The target is a TonB family protein from Rhodobacterales.

Target sequence: SASAGRAAARYPQAVNRHLSRLRRPSARFDGAAVIAFTVGPGGGLAALGVARSSGSAEFDGLALEHLRRAVPFPDPPPGAQLSYSVTVRGR

Starting binder sequence: MKYAEVTIDKKGNITVKTDDDIKKVKITPDKKGYTPTAKPFEQTDDGLYILVSMKKSKDDYAYAFFFYDKKTKKLTKKDFPDLSLELN

Co-folded model of the target and the binder:
């Protein structure tokens, strides 16, 4: 339906806001990792992995842990995009 | 599908081997000097998401996701939306 379509279309923004609102750890690191993840039913993580390593196992681990702490994500509506990549950048 | 194995050679040929089938598909970005890898990312009821990486150096690095549809036996590129997050 049109209502379900609008909810699904707005879901990526909800995921982005959710990740951004969490307390972000301090990371003194000049670089970035790309983390791929899939949101599952009820807002869990159906998949989680490093798509591009930062070159630092410690930083990659911080990035992965941030995604794990984000569970539960907002519950995805039917038809929503479930899989994402996120560039996690240090300072 | 109970299991899947994914490999990629230096020329970009992907082999997806499942318990029922072996499918070979070529993806050929013309990326000289890059080292390709491929691995399963997520198995679903409908097929398998595959992460492909092409690395030349720390800062010259590409990745892409592909979906192997177990019914059609087709491998198609999938774009995941990109998000950005800065840590403190």
């Amino acid at each position: 339906s049109a209502s379900a379509g609008r909810a699904a279309a707005r879901y990526p923004q909800a995921v982005n806001r959710h990740l951004s609102r969490l307390r972000r750890p301090s990371a003194r690191f000049d670089g970035a990792a790309v983390i791929a993840f899939t949101v599952g039913p009820g807002g869990g993580l159906a998949a989680l992995g490093v798509a591009r390593s930062s070159g630092s196992a410690e930083f990659d681990g911080l990035a992965l842990e941030h995604l794990r702490r984000a569970v539960p994500f907002p519950d995805p509506p039917p038809g929503a995009q479930l899989s994402y990549s996120v560039t996690v950048r240090g300072r | 599908m109970k299991y899947a194995e994914v490999t990629i050679d230096k020329k970009g040929n992907i082999t997806v081997k499942t318990d029922d089938d072996i499918k070979k598909v070529k993806i050929t970005p013309d990326k000289k000097g890059y080292t390709p890898t491929a691995k399963p990312f997520e198995q679903t009821d409908d097929g398998l998401y595959i992460l492909v990486s092409m690395k030349k150096s720390k800062d010259d690095y590409a990745y892409a996701f592909f979906f192997y549809d177990k019914k059609t036996k087709k491998l198609t590129k999938k774009d995941f939306p990109d998000l950005s997050l800065e840590l403190n």

All structures here are computed, so every effect on binding is a prediction rather than a measurement.

Are the binder replacements Phe80Ile and Leu87Trp predicted to weaken the interaction with the target?

Result: Yes, the modelled interaction weakens. Ile80 adds contact with target Ser85, and the larger Trp87 reaches the target helix at Leu62, Ala63 and His66. However, binder Asn88 loses hydrogen bonds to the backbone of target Arg24 and Pro25, which may offset those gains. The starting sequence remains the working design.

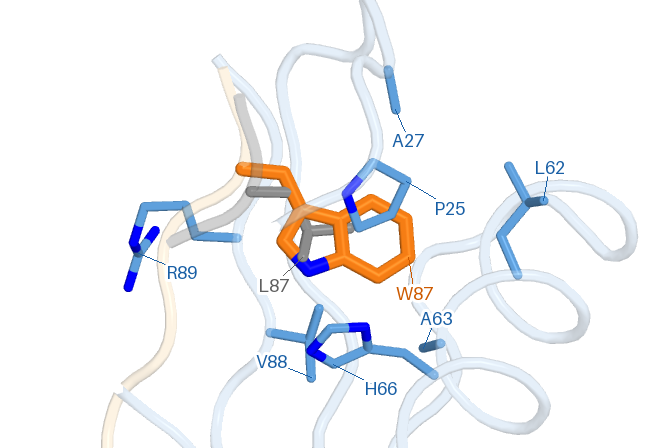
Leu87Trp near target Pro25, Leu62, Ala63 and His66, with the old side chain gray, the new one orange and target residues blue. These views use one predicted model apiece and draw its polar contacts as dashes; the text counts only contacts that most of the models share.

Is predicted binding gained or reduced with Lys39Arg and Tyr63Phe?

Result: Reduced. Binder Lys39 only grazes target Val50, while Tyr63 lies against target Val34 and Ala51 and hydrogen-bonds to Ser85. Phenylalanine lacks the hydroxyl for that bond, but this design cannot be placed reliably, so the cause is uncertain.

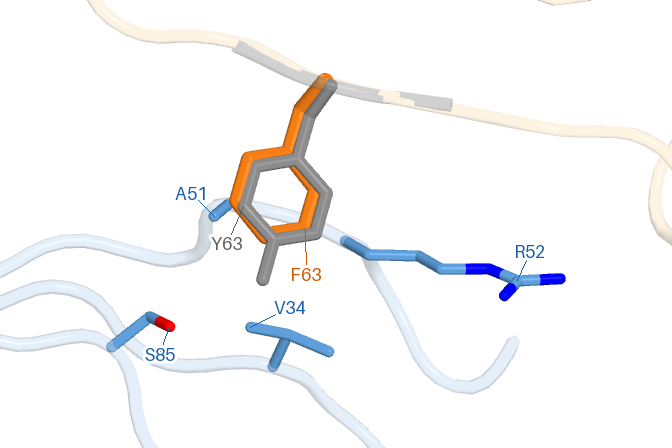
Tyr63Phe with target Val34, Ala51, Arg52 and Ser85.

What consequence do Leu83Ile and Leu85Val have for modelled binding?

Result: It becomes much weaker. Both leucines belong to a binder strand that pairs with the target's last strand. Leu83 also reaches target helix residues Val15 and Asn16, and Leu85 reaches Ser20 and His66. Side chains that branch near the backbone may fall short of these helices, though no dependable structure confirms it.

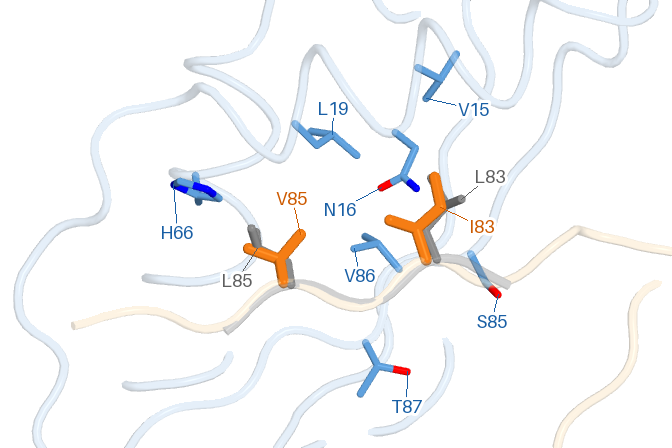
Leu83Ile and Leu85Val with target Val15, Asn16, His66 and Val86.

Would Pro81His and Leu83Phe be expected to strengthen the binder's grip?

Result: No, the predicted grip is far weaker. Binder Pro81 rests against target Gln81 and Tyr84, and Leu83 sits between the target's helix and strand. Bulkier rings might crowd this site, but the new arrangement is unresolved.

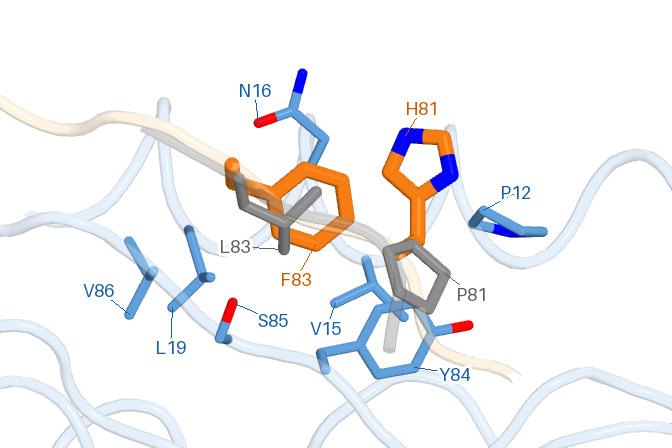
Leu83Phe and Pro81His with target Pro12, Val15, Asn16 and Tyr84.

Is complex formation computed to be favoured or disfavoured by Ile27Thr and Glu42Asp?

Result: Disfavoured. Binder Ile27 has no lasting target contact, whereas Glu42 hydrogen-bonds to target Thr38 and touches Ala47. The shorter aspartate may not reach, or threonine may unsettle the binder's fold. No reliable model separates these possibilities.

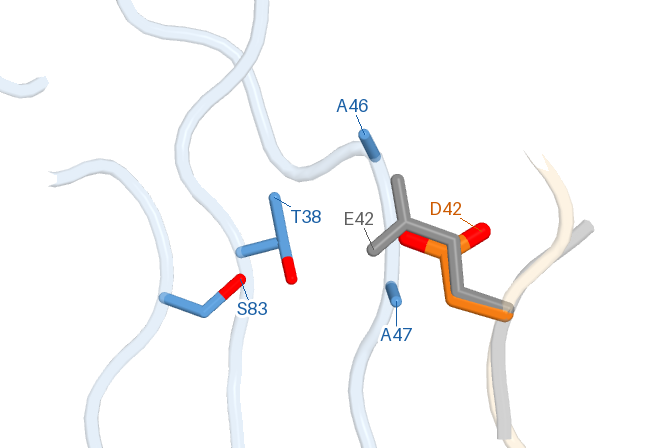
Glu42Asp laid onto the earlier design's pose, near target Thr38, Ala46 and Ala47.

Are Phe80Asn and Asp82Asn predicted to be harmful or helpful to the complex?

Result: Very harmful. Binder Phe80 covers target Ser83 and Tyr84, and Asp82 hydrogen-bonds to target Ser85. Asparagine can still form hydrogen bonds, so the loss of nonpolar surface at position 80 is the likelier cost, although the binder's placement is uncertain.

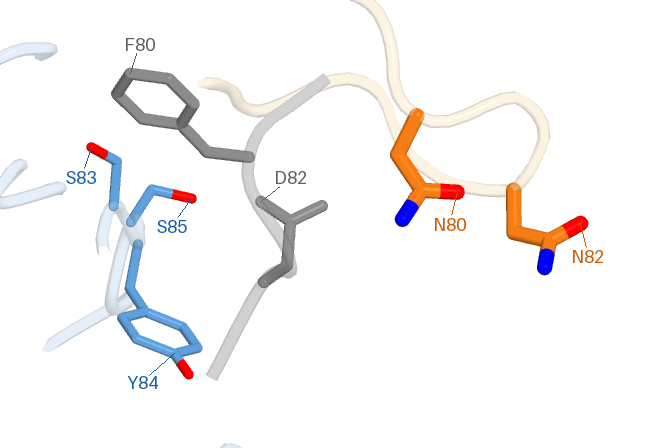
Phe80Asn and Asp82Asn laid onto the earlier design's pose, beside target Ser83, Tyr84 and Ser85.

Do Phe80Ile and Pro81Val weaken the predicted interaction?

Result: No, it tightens greatly. Binder Val81 keeps proline's contacts and adds a backbone hydrogen bond to target Ser83, while Ile80 again gains target Ser85. Unlike proline, valine has a backbone NH to donate, and both new residues suit strands, so longer strand pairing is a plausible explanation. Elsewhere, binder Glu42 trades its bond with target Thr38 for one to the backbone of Leu48. Both replacements enter the working design.

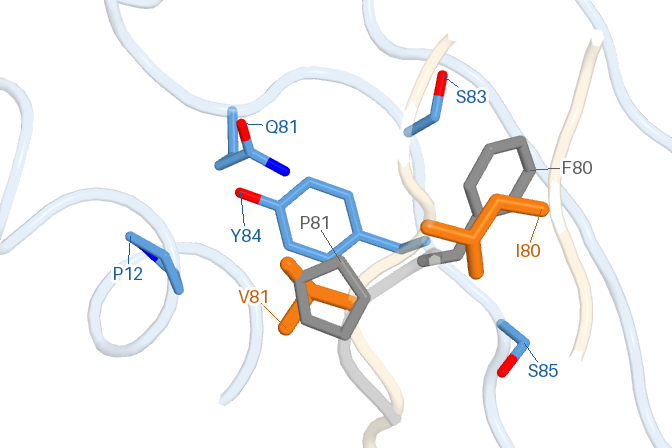
Pro81Val and Phe80Ile with target Gln81, Ser83, Tyr84 and Ser85.

Is modelled binding gained or reduced with Tyr63Met and Ile80His?

Result: Sharply reduced. Binder position 63 leaves target Val34 and Ala51 for Ala36 and Ser85. His80 keeps target Ser83 but lets go of Tyr84 and Ser85. The flexible methionine and the more polar histidine may each fit the target's sheet less well.

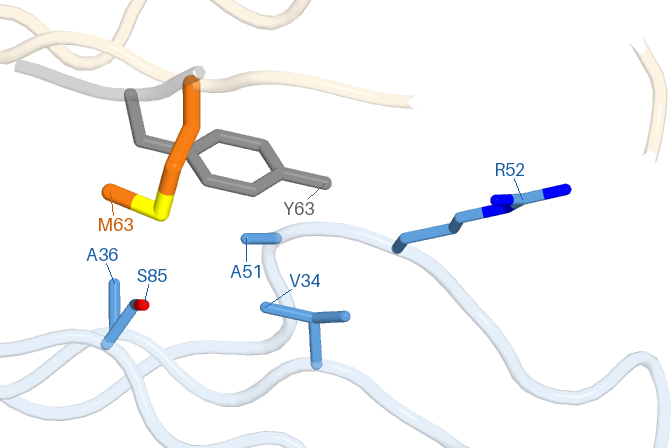
Tyr63Met with target Val34, Ala36, Ala51 and Ser85.

What consequence are Asp82Ser and Leu87Trp expected to have for binding?

Result: Predicted binding becomes stronger. Binder Ser82 preserves the hydrogen bond to target Ser85 without a charge. Trp87 gives up target Ala27 but adds Leu62, Ala63 and His66, spreading its broad ring between a loop and a helix. Binder Glu86 also gains contact with target Arg89. Because Trp87 appeared earlier in a weaker design, any benefit seems to depend on its neighbours. The working design takes both replacements.

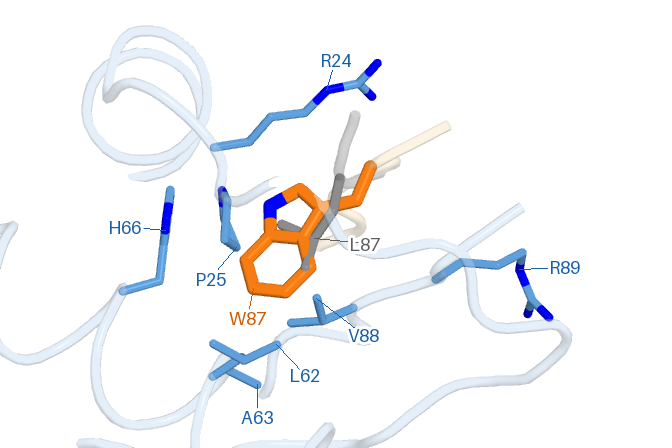
Leu87Trp with target Arg24, Pro25, Leu62, Ala63 and His66.

Would Glu42Asp and Glu86Lys strengthen the computed grip on the target?

Result: No, they weaken it greatly. Binder Asp42 retains the hydrogen bond to target Leu48. Lys86 loses glutamate's salt bridge with target Arg89 and brings positive charge to an arginine-rich region, a likely penalty despite a new backbone bond to Arg24. Binder Ile80 also slips off target Tyr84 and Ser85.

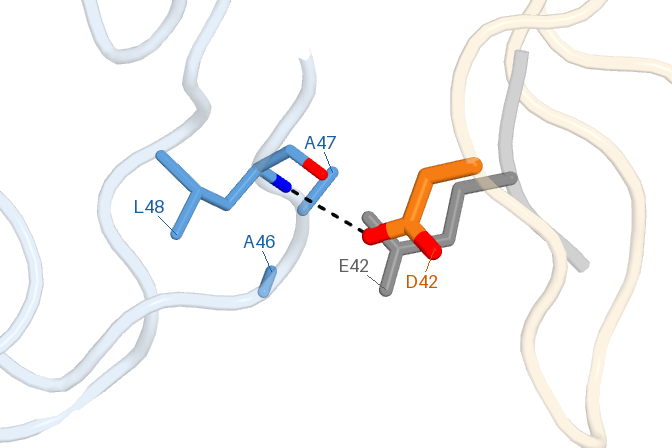
Glu42Asp with target Ala46, Ala47 and Leu48.

Is predicted complex formation favoured or disfavoured by Lys39Thr and Glu42Asp?

Result: Strongly disfavoured. Binder Thr39 loses lysine's faint contact with target Val50 and Ala51, while Asp42 keeps glutamate's partners. These small local changes hardly explain the drop. Farther away, binder Tyr63 leaves target Ala51, and Ile80 again leaves target Tyr84 and Ser85.

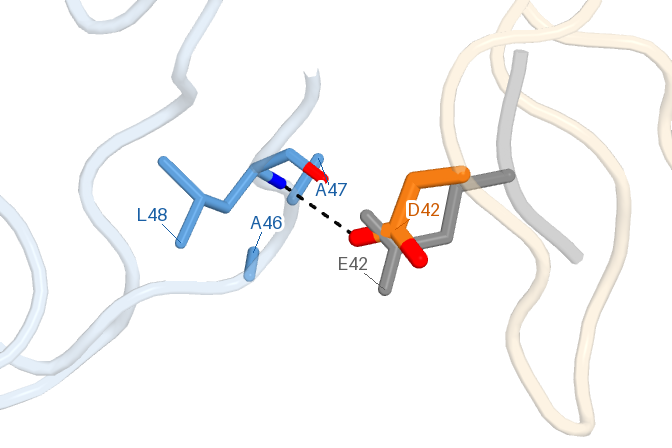
Glu42Asp beside target Ala46, Ala47 and Leu48.

Are Phe65Gln and Ser84Val harmful or helpful to the modelled complex?

Result: Harmful. Binder Phe65 lies over target Ala36 and Ser83. Glutamine instead hydrogen-bonds to target Thr38 and the backbone of Phe37 and Tyr84, which may not repay the lost aromatic cover. Binder position 84 only brushes the target as either serine or valine.

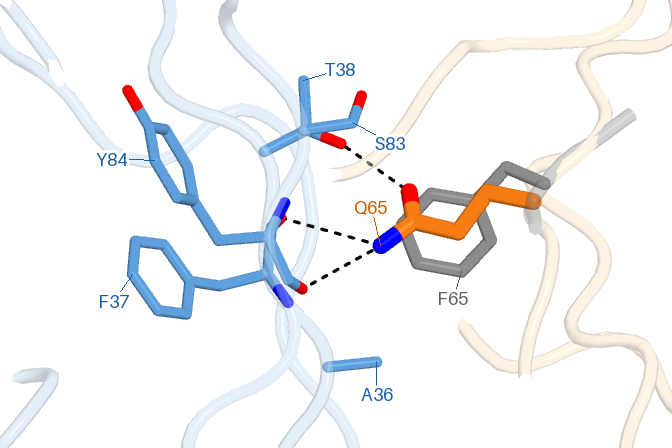
Phe65Gln with target Ala36, Phe37, Thr38, Ser83 and Tyr84.

Are Glu42Asp and Leu83Phe predicted to weaken the interaction?

Result: Yes, by a wide margin. Binder Asp42 keeps its bond to target Leu48, and Phe83 keeps leucine's contacts while adding target Pro12. Yet binder Tyr63 and Ile80 lose some of theirs. The larger ring may displace the binder, but the same losses accompany Asp42 without it, so the blame is unclear.

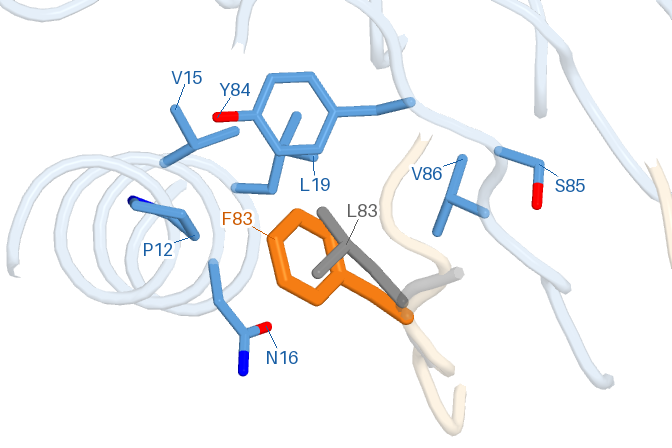
Leu83Phe with target Pro12, Val15, Asn16, Tyr84 and Val86.

Is binding computed to be gained or reduced with Leu51Val and Tyr63Phe?

Result: Reduced. Binder Val51 still touches target Ala51, and Phe63 keeps target Val34 and Ala51 while adding Arg52. The replaced residues' contacts offer no explanation, though binder Ile80 once more loses target Tyr84 and Ser85.

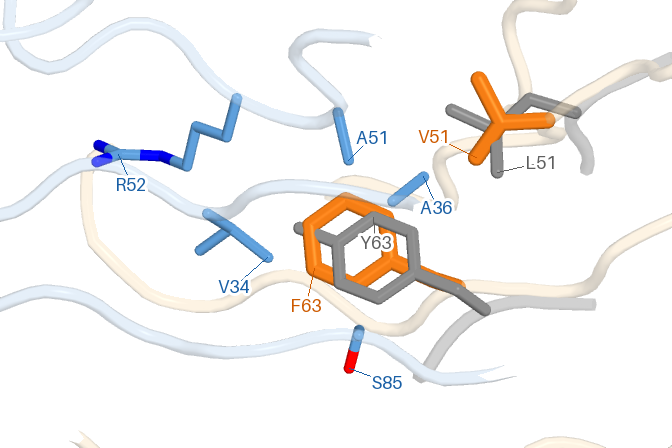
Tyr63Phe and Leu51Val with target Val34, Ala36, Ala51 and Arg52.

What consequence do Phe65Tyr and Leu83Ala have for predicted binding?

Result: It becomes far weaker. Alanine at binder position 83 probably leaves a gap beside target Val15, Tyr84 and Val86, while Tyr65 brings a hydroxyl toward the patch around target Ala36. Both ideas are tentative because the modelled complex is unreliable.

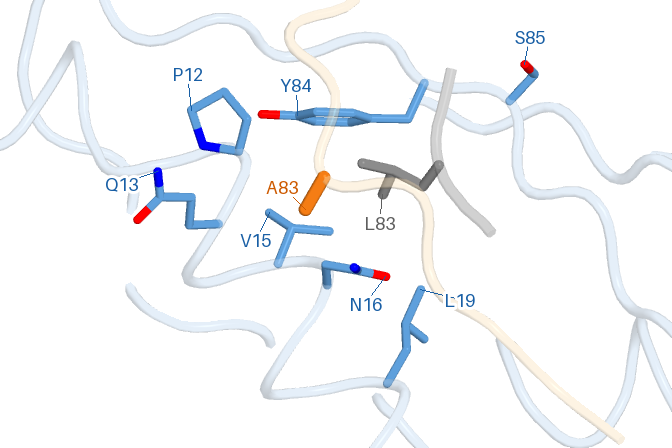
Leu83Ala laid onto the earlier design's pose, near target Val15, Asn16, Leu19 and Tyr84.

Would Ser82Asn and Trp87Leu be expected to strengthen the grip?

Result: No, the predicted grip weakens. Binder Asn82 maintains the hydrogen bond to target Ser85. Leu87 regains target Ala27 but no longer reaches Leu62, Ala63 or His66. This suggests that tryptophan's reach is useful in the working design, although asparagine may share the cost.

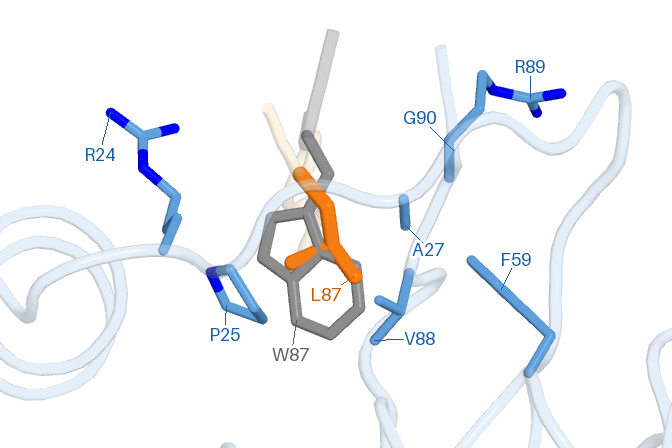
Trp87Leu with target Arg24, Pro25, Ala27, Phe59 and Val88.

Is formation of the modelled complex favoured or disfavoured by Phe41Val and Leu83Ile?

Result: Disfavoured. The smaller binder Val41 keeps target Gly49 but loses Ala36 and Leu48. Ile83 withdraws from target Val15 and Asn16, and both it and binder Leu85 lose backbone bonds to target Thr87. Thinner packing and frayed strand pairing could each contribute.

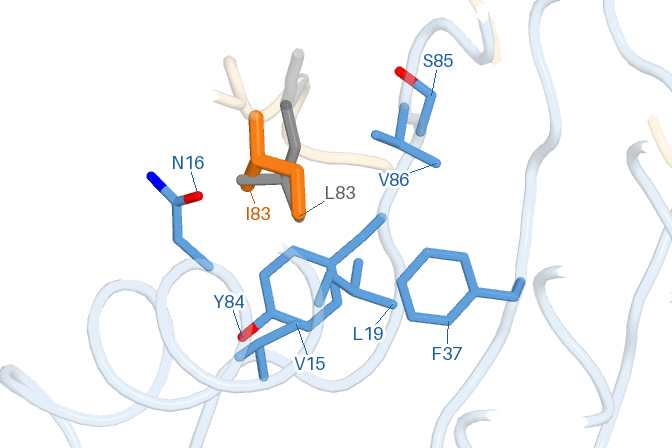
Leu83Ile with target Val15, Asn16, Tyr84 and Val86.

The best design overall carries Phe80Ile, Pro81Val, Asp82Ser and Leu87Trp. It has a confidently modelled interface and is predicted to bind far better than the starting design.

Final binder sequence: MKYAEVTIDKKGNITVKTDDDIKKVKITPDKKGYTPTAKPFEQTDDGLYILVSMKKSKDDYAYAFFFYDKKTKKLTKKDIVSLSLEWN

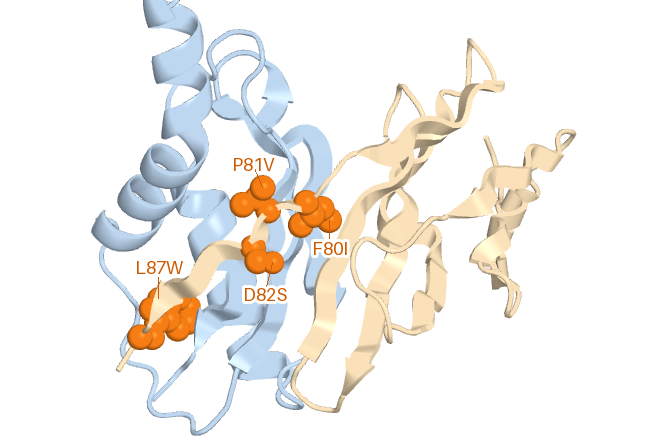
The whole final complex, with the target pale blue, the binder pale orange and side chains that differ from the start as orange spheres.

The predictions favour a binder that extends the target's sheet, with binder positions 81, 83, 85 and 87 making backbone bonds along target Ser83 to Arg89. They favour nonpolar, strand-forming Ile80 and Val81 against target Tyr84, and a small hydrogen-bonding Ser82 beside target Ser85. Leucines at binder positions 83 and 85 reach the target helices, Glu86 complements target Arg89, and Trp87, in this setting, spans the space between target Pro25 and His66.

On the face of the target's sheet, the predictions favour the binder's aromatic Phe41, Tyr63 and Phe65 over the small target residues Val34, Ala36, Gly49 and Ala51, supported by binder Leu51 and Glu42.

Designs fare worse in the models with polar residues at binder position 80, with alanine, isoleucine or phenylalanine at 83, with lysine at 86 or aspartate at 42, or with any of the three aromatics replaced. Because the replacements come in pairs, these preferences are inferences, and added contacts alone do not guarantee better predicted binding.